# Side-chain swaps in an antibody Fv against a PPOX class F420-dependent oxidoreductase

The target is a PPOX class F420-dependent oxidoreductase from a Chloroflexota bacterium.

Target sequence: MATNGTLSAAEREFISAVRFGVLATIGHDGTPQQTVMWYDVRGDQIMMNTTADRIKRGNIQRDPRVSICIEEGYKYVTLRGVVAEIIDEPEAALNDILSLAVRYNPGTTPADHTQFLGQARQTLLIRIDRVLSNGLGG

Starting Fv, numbered sequentially along each chain: VH: EVQLVESGGGLVQPGGSLRLSCAASGFTFSFYPMSWVRQAPGKGLEWVSVIDPNDNTNYADSVKGRFTISRHNSKNTLYLQMNSLRAEDTAVYYCARGYVSLSVWGQGTTVTVSS VL: DIVMTQSPSFLSASVGDRVTITCRASQGSGGLLAWYQQKPGKAPKLLIYAATSLRSGVPSRFSGSGSGTEFTLTISSLQPEDFATYYCQQFDYSDTLTFGQGTKLEIK

Predicted structure:
Amino acid sequence: MATNGTLSAAEREFISAVRFGVLATIGHDGTPQQTVMWYDVRGDQIMMNTTADRIKRGNIQRDPRVSICIEEGYKYVTLRGVVAEIIDEPEAALNDILSLAVRYNPGTTPADHTQFLGQARQTLLIRIDRVLSNGLGG
Amino acid sequence: EVQLVESGGGLVQPGGSLRLSCAASGFTFSFYPMSWVRQAPGKGLEWVSVIDPNDNTNYADSVKGRFTISRHNSKNTLYLQMNSLRAEDTAVYYCARGYVSLSVWGQGTTVTVSS
Amino acid sequence: DIVMTQSPSFLSASVGDRVTITCRASQGSGGLLAWYQQKPGKAPKLLIYAATSLRSGVPSRFSGSGSGTEFTLTISSLQPEDFATYYCQQFDYSDTLTFGQGTKLEIK
Repeated sequence: MATNGTLSAAEREFISAVRFGVLATIGHDGTPQQTVMWYDVRGDQIMMNTTADRIKRGNIQRDPRVSICIEEGYKYVTLRGVVAEIIDEPEAALNDILSLAVRYNPGTTPADHTQFLGQARQTLLIRIDRVLSNGLGG
Repeated sequence: EVQLVESGGGLVQPGGSLRLSCAASGFTFSFYPMSWVRQAPGKGLEWVSVIDPNDNTNYADSVKGRFTISRHNSKNTLYLQMNSLRAEDTAVYYCARGYVSLSVWGQGTTVTVSS
Repeated sequence: DIVMTQSPSFLSASVGDRVTITCRASQGSGGLLAWYQQKPGKAPKLLIYAATSLRSGVPSRFSGSGSGTEFTLTISSLQPEDFATYYCQQFDYSDTLTFGQGTKLEIK
């Protein structure tokens, strides 16, 4: 059973807007590694999509603990959690990267983003365990 | 072991209503877009509707305004509310997992609209 | 409106034959095209997605090719279990799915 962190209304509104997320994973020597990622909010979880051969994917297999920072200058939300599920069914992962492409390119459809066809994509579903925020008007 | 099982089909008069259900098991239902596809007797496949994990929906023109797709994620159930039914809505209705392509299908439930 | 036209609508073939089915779209969609197999009384089964990608568990005798508005499903050596109706399906720029009319493949 998944454990979810609780987002306030302000925090949910902030991360639901189209922003970039900085994903931190734990490297093989314990050193944090960071990558800028597209994301979407999926219920109480964060969805991200990446290729199967990325270093971040190897880190997650070794240690599923992650954090995500989403910011607009001095306003930010930091999400601490774990990769709770990986969707590696190729047609499902393709659907997810296409949905992200549409989210980050409004006015387009999946048919506009065919650069992803043929890639070995995987979807990460990240359970939120703790939320920290700053500057969200309150 | 991934399964989709439709129910709720039956005989109904024109102008009537039915609600179809699709019970999902063997996968985390809330993570996937879900579609309805229908097949009239002796005819080909026709897409009806889709709902994504965030409850965004789309419909075929032939059913817009009459049919409503919905989902209840904690019950692992997809629904299709069909109103103002017409004879041309007679078909086997399939529940399917997917959006741009449909990877898992149920065995269908039959809707017959006849006076 | 998108129209998907399959050729042929009906095909008679023998076990071991190479079979080719084509699908033409009235408008292209960047390769978001799928192929399905349906046996009588059964639900469709996804064979190929994204025009050329073979779904896991589908035999390698099935292949997809094509781009733009014309796509092809090929069965390299027909097996007894391959006698079925085949549908192509496109996802288009209007966020809709459109199926072809089907190709019934029967034993000669």

Every structure and every effect on binding described here is a computed prediction, not a measurement.

## Round 1: heavy-chain p.Pro33Tyr

Pro33, in CDR-H1, has no steady contact with the target. The predicted verdict on p.Pro33Tyr is an improvement, and this variant becomes the parent, the design on which further swaps are made.

Tyr33 rests against target Asn95 and hydrogen-bonds to Ser99, while heavy-chain Tyr99 also gains contact with Asn95. The long, hydroxyl-tipped side chain probably helps by reaching a helix that proline cannot.

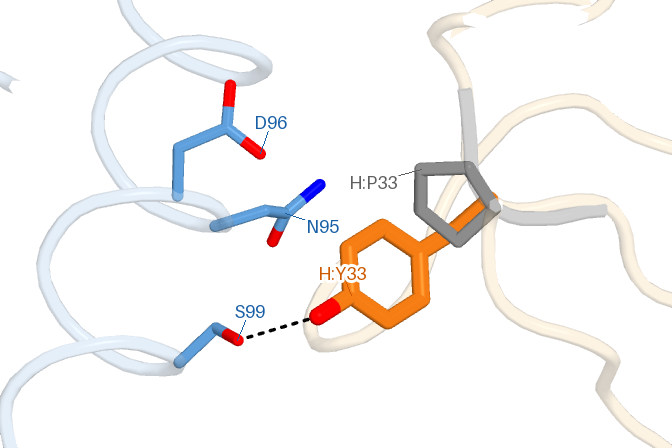
Heavy-chain p.Pro33Tyr beside target Asn95, Asp96 and Ser99, with the old side chain gray, the new one orange and target residues blue. Throughout, dashed lines are the polar contacts of just the one model drawn; the text counts only contacts that most of the models share.

## Round 2: light-chain p.Leu32Ile + p.Tyr49Phe + p.Phe91Tyr

Leu32 lies against target Pro110, Ala111 and Leu117, framework Tyr49 against Glu91, and Phe91 against Pro110. Per the model, binding after these swaps moves sharply downward, so the parent stays.

Ile32 keeps the same partners, Phe49 touches target Pro90, Glu91 and Leu94, and Tyr91 adds Ala111. Heavy-chain Tyr99 loses target Pro110. These contacts hardly explain so large a drop, and no single swap can be blamed.

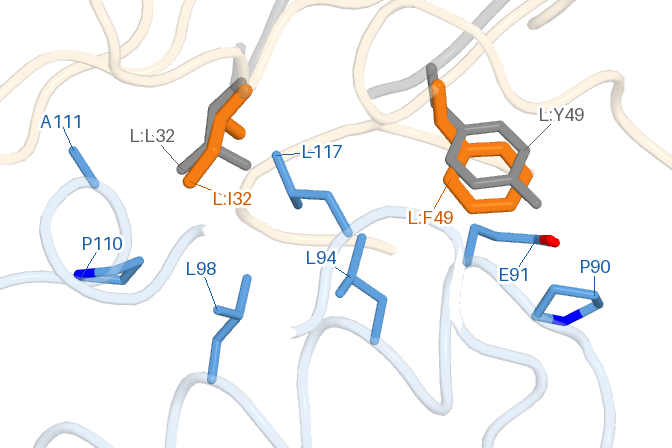
Light-chain p.Leu32Ile and p.Tyr49Phe with target Pro90, Glu91, Leu94, Pro110, Ala111 and Leu117.

## Round 3: heavy-chain p.Ser103Asp + light-chain p.Gly30Asn + p.Tyr93Val

Heavy-chain Ser103 touches target Glu91. Light-chain Gly30 grazes Ala111, Thr114 and Leu117, and Tyr93 leans on Ala111 and Asp112. With these swaps, affinity is expected to decrease, and they are dropped.

Asn30 gains hydrogen bonds with target Ala111 and Thr114. However, Asp103 puts a negative charge beside Glu91, and Val93 only brushes Thr109 and Ala111. Repulsion, lost packing or both may outweigh the new bonds.

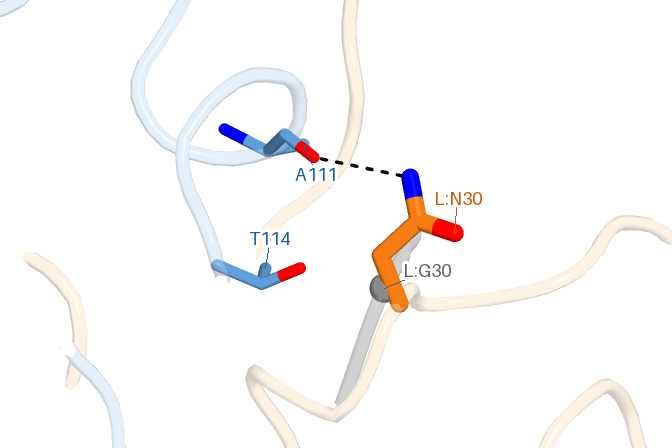
Light-chain p.Gly30Asn with target Ala111 and Thr114.

## Round 4: heavy-chain p.Tyr99Gln

Tyr99, in CDR-H3, sits against target Asn95 and Pro110. In the p.Tyr99Gln variant, the modelled hold on the target is weaker, so tyrosine stays.

Gln99 scarcely reaches Asn95 and leaves Pro110. Heavy-chain Val100 loses its backbone hydrogen bond to Asn95, and contacts with target Ala92 and Leu117 also go. The broad ring likely both covers the target and steadies the loop.

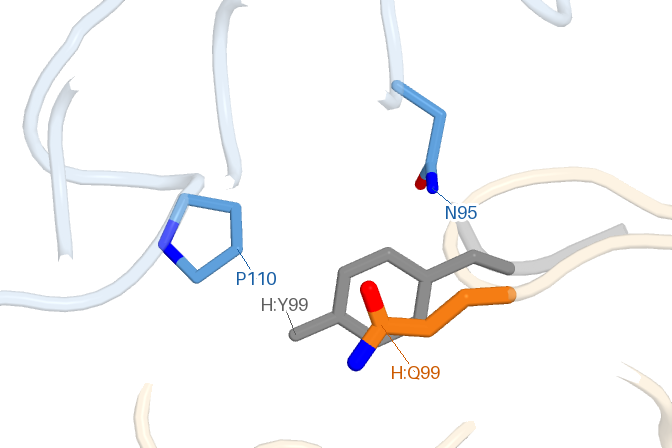
Heavy-chain p.Tyr99Gln with target Asn95 and Pro110.

## Round 5: heavy-chain p.Ser30Arg

Ser30, in CDR-H1, makes no lasting contact with the target. In summary, p.Ser30Arg is a predicted improvement, and it joins Tyr33 in the parent.

Arg30 only grazes target Gln45, too little to explain the gain. A flexible positive side chain may suit the acidic surface nearby, although no salt bridge appears.

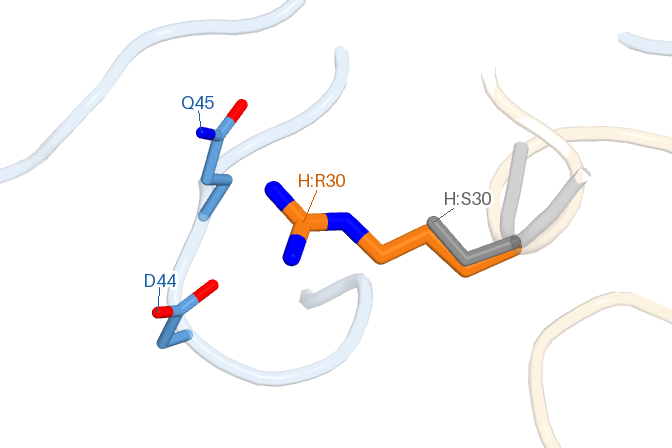
Heavy-chain p.Ser30Arg with target Asp44 and Gln45.

## Round 6: heavy-chain p.Tyr32Asn + light-chain p.Tyr49Arg + p.Arg55Tyr

Heavy-chain Tyr32 contacts target Ile87 and Ala92 and hydrogen-bonds to Glu89. Light-chain Tyr49 covers Pro90, Glu91 and Leu94, and Arg55 forms a salt bridge with Glu91. Computed binding falls steeply relative to the parent, and the set is discarded.

The variant cannot be placed on the target with confidence, so its contacts are unknown. Removing two rings from the same stretch of the interface is a plausible cause, but the swaps cannot be judged separately.

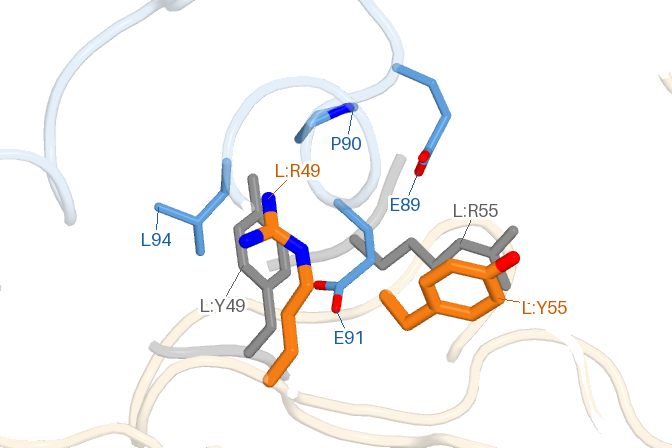
Light-chain p.Tyr49Arg and p.Arg55Tyr with target Glu89, Pro90, Glu91 and Leu94.

## Round 7: heavy-chain p.Thr28Ser + p.Asp52Asn + light-chain p.Tyr93Arg

Heavy-chain Thr28 hydrogen-bonds to target Glu85, while Asp52 has no steady partner. Light-chain Tyr93 rests on Ala111 and Asp112. Affinity is predicted to increase, and all three swaps enter the parent.

Ser28 keeps the hydrogen bond, Asn52 remains out of contact, and heavy-chain Phe31 loses target Glu85. Arg93 retains Ala111 and forms a salt bridge with Asp112. That bridge is an appealing explanation, but removing the charge of Asp52 near an acidic target could also help, and neither is tested alone.

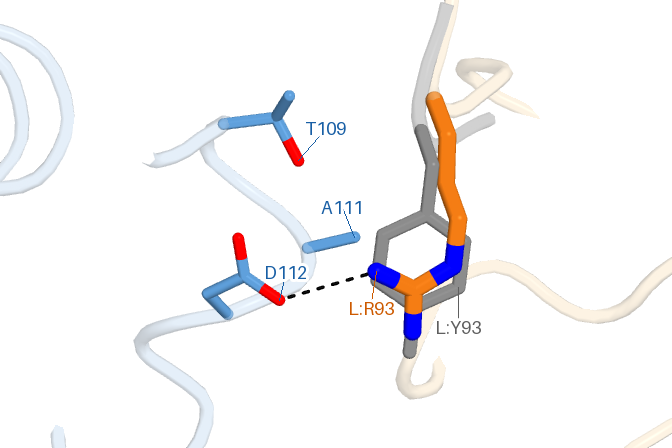
Light-chain p.Tyr93Arg with target Thr109, Ala111 and Asp112.

## Round 8: light-chain p.Arg55His

Arg55, in CDR-L2, pairs with the negative charge of target Glu91. In the p.Arg55His variant, the predicted hold is essentially unchanged, and the parent is kept.

His55 makes only glancing contact with Glu91, which instead gains a salt bridge from heavy-chain Arg97 and a hydrogen bond from heavy-chain Ser103. These new partners may offset the loss.

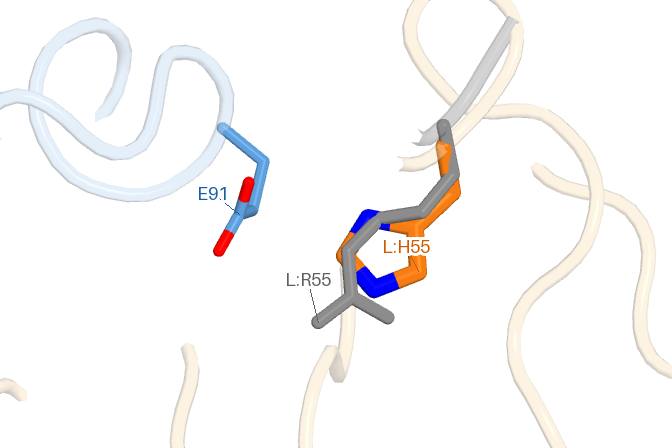
Light-chain p.Arg55His with target Glu91.

## Round 9: heavy-chain p.Ser28Asp + p.Tyr33Gln + light-chain p.Phe91Val

Heavy-chain Ser28 hydrogen-bonds to target Glu85, Tyr33 lies on Asn95, and light-chain Phe91 meets Pro110. The computed result is a large setback, and none of these swaps is kept.

Asp28 brings like charge close to Glu85, Gln33 merely skims Arg42, Asn95, Asp96 and Ser99, and Val91 still touches Pro110. Surrounding contacts shift in both directions. Repulsion and the loss of two rings could each contribute.

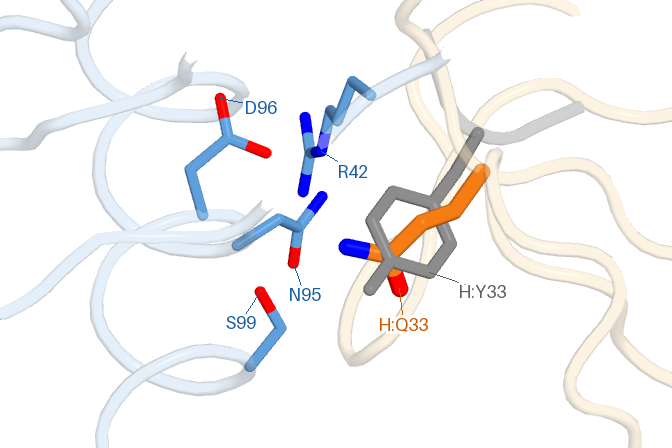
Heavy-chain p.Tyr33Gln with target Arg42, Asn95, Asp96 and Ser99.

## Round 10: light-chain p.Arg55Ser

The parent's Arg55 still bridges to target Glu91. Per the model, binding after p.Arg55Ser moves neither up nor down to any real extent, so arginine remains.

Ser55 has no steady target contact, and heavy-chain Ser103 again hydrogen-bonds to Glu91. Together with the histidine result, this suggests that the salt bridge is dispensable.

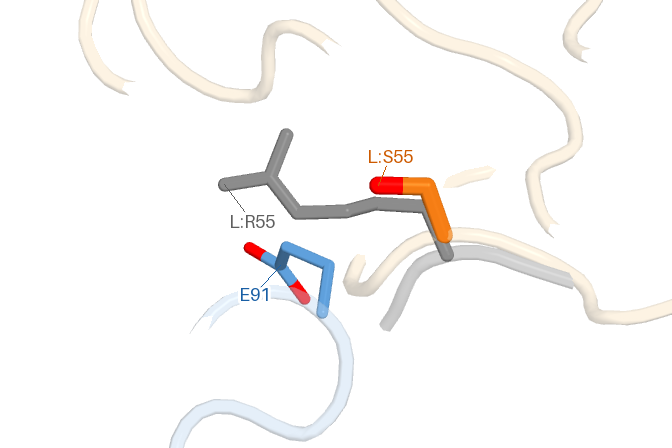
Light-chain p.Arg55Ser with target Glu91.

## Round 11: heavy-chain p.Arg30Tyr

Arg30 just brushes target Gln45. With p.Arg30Tyr, affinity is expected to decrease greatly, and the swap is rejected.

Tyr30 presses on target Arg42 and Gly43 and hydrogen-bonds to the Gly43 backbone. Despite a few other gains, heavy-chain Tyr32 loses Ile87 and Glu89, including its hydrogen bond. The new ring may pull CDR-H1 away from more valuable contacts, and the positive charge is gone too.

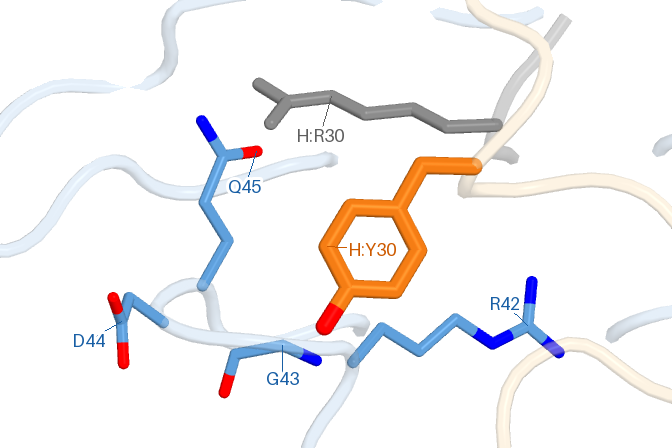
Heavy-chain p.Arg30Tyr with target Arg42, Gly43, Asp44 and Gln45.

## Round 12: heavy-chain p.Val100Gly

Val100, in CDR-H3, nestles against target Leu98 and hydrogen-bonds to Asn95 through its backbone. In the p.Val100Gly variant, the modelled hold is much weaker, so valine stays.

Gly100 keeps the backbone bond but has no side chain for Leu98, which light-chain Leu32 now touches. Contacts from other binder residues to target Glu89, Asn95 and Ala111 slip. Valine probably supplies both hydrophobic filling and loop stiffness.

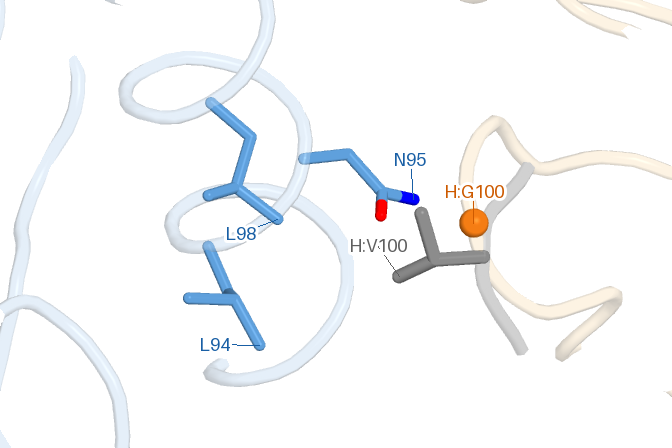
Heavy-chain p.Val100Gly with target Leu94, Asn95 and Leu98.

## Round 13: heavy-chain p.Phe31Thr

Phe31, in CDR-H1, spans target Arg42, Gln45 and Leu125. The predicted verdict on p.Phe31Thr is a setback, and the parent stands.

Thr31 keeps Leu125 and makes a backbone hydrogen bond to Arg42, but no longer packs against Arg42 or Gln45. Neighboring contacts also rearrange. Threonine seems too small to cover these strands as the ring does.

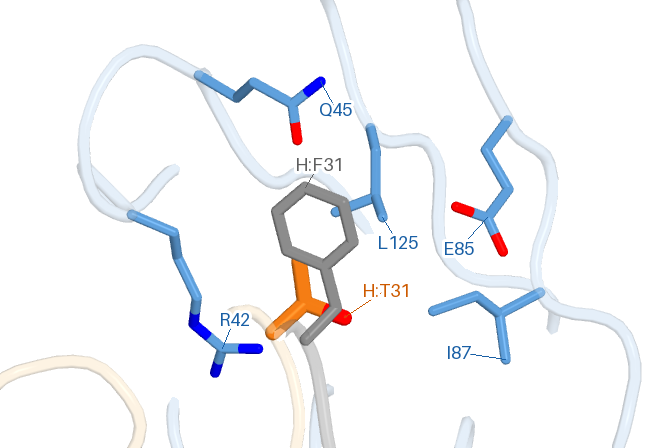
Heavy-chain p.Phe31Thr with target Arg42, Gln45, Glu85, Ile87 and Leu125.

## Round 14: heavy-chain p.Ser28Ala

The hydroxyl-bearing Ser28 hydrogen-bonds to target Glu85. Per the model, binding after p.Ser28Ala stays about level, and serine is retained.

Ala28 touches Glu85 without bonding to it. The hydrogen bond apparently adds little, perhaps because water serves the glutamate equally well.

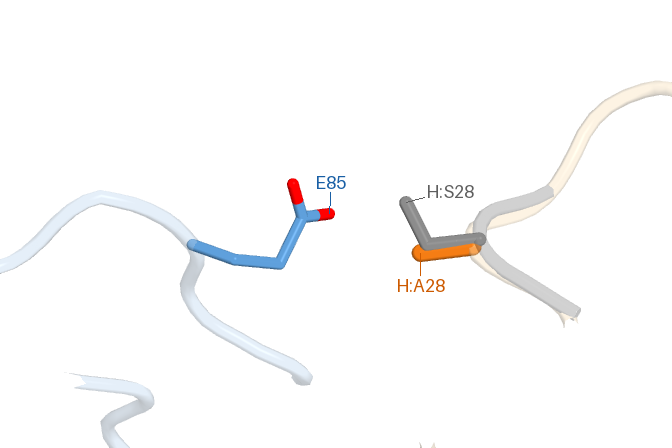
Heavy-chain p.Ser28Ala with target Glu85.

## The final design and what the target favors

The best design is the parent from round 7, carrying heavy-chain p.Thr28Ser + p.Ser30Arg + p.Pro33Tyr + p.Asp52Asn and light-chain p.Tyr93Arg. It is predicted to bind far better than the starting Fv, with a confidently modelled interface.

Final sequence: VH: EVQLVESGGGLVQPGGSLRLSCAASGFSFRFYYMSWVRQAPGKGLEWVSVINPNDNTNYADSVKGRFTISRHNSKNTLYLQMNSLRAEDTAVYYCARGYVSLSVWGQGTTVTVSS VL: DIVMTQSPSFLSASVGDRVTITCRASQGSGGLLAWYQQKPGKAPKLLIYAATSLRSGVPSRFSGSGSGTEFTLTISSLQPEDFATYYCQQFDRSDTLTFGQGTKLEIK

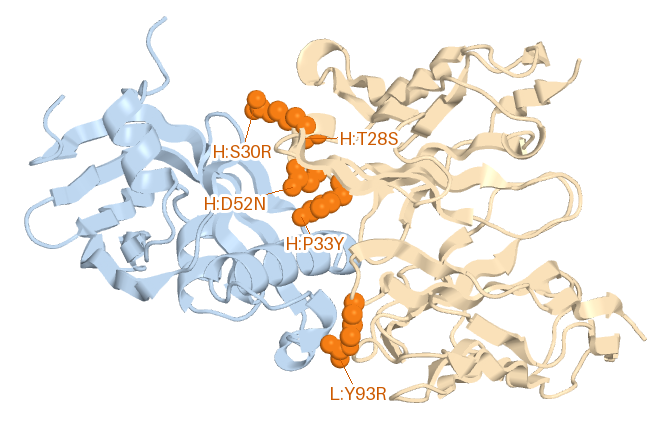
The whole final complex, with the target pale blue, the binder pale orange and side chains that differ from the start as orange spheres.

The predictions favor a core of aromatic and hydrophobic side chains. Single swaps support heavy-chain Phe31 over target Arg42, Gln45 and Leu125, Tyr33 on Asn95, Tyr99 on Asn95 and Pro110, and Val100 against Leu98. Heavy-chain Tyr32 and light-chain Leu32, Tyr49 and Phe91 also look worth keeping, though they are changed only in groups.

Around that core, the predictions lean toward positive or neutral residues. Arginine is favored at heavy-chain position 30 and, less certainly, at light-chain position 93 opposite target Asp112. Heavy-chain Arg97 pairs with target Glu89 but is untested. Light-chain position 55 tolerates histidine or serine, and heavy-chain position 28 accepts serine or alanine.

The predictions argue against shrinking the core side chains, against tyrosine at heavy-chain position 30 and, on evidence from grouped swaps, against aspartate facing target Glu85 or Glu91. An added contact appears to help only when the existing core stays seated.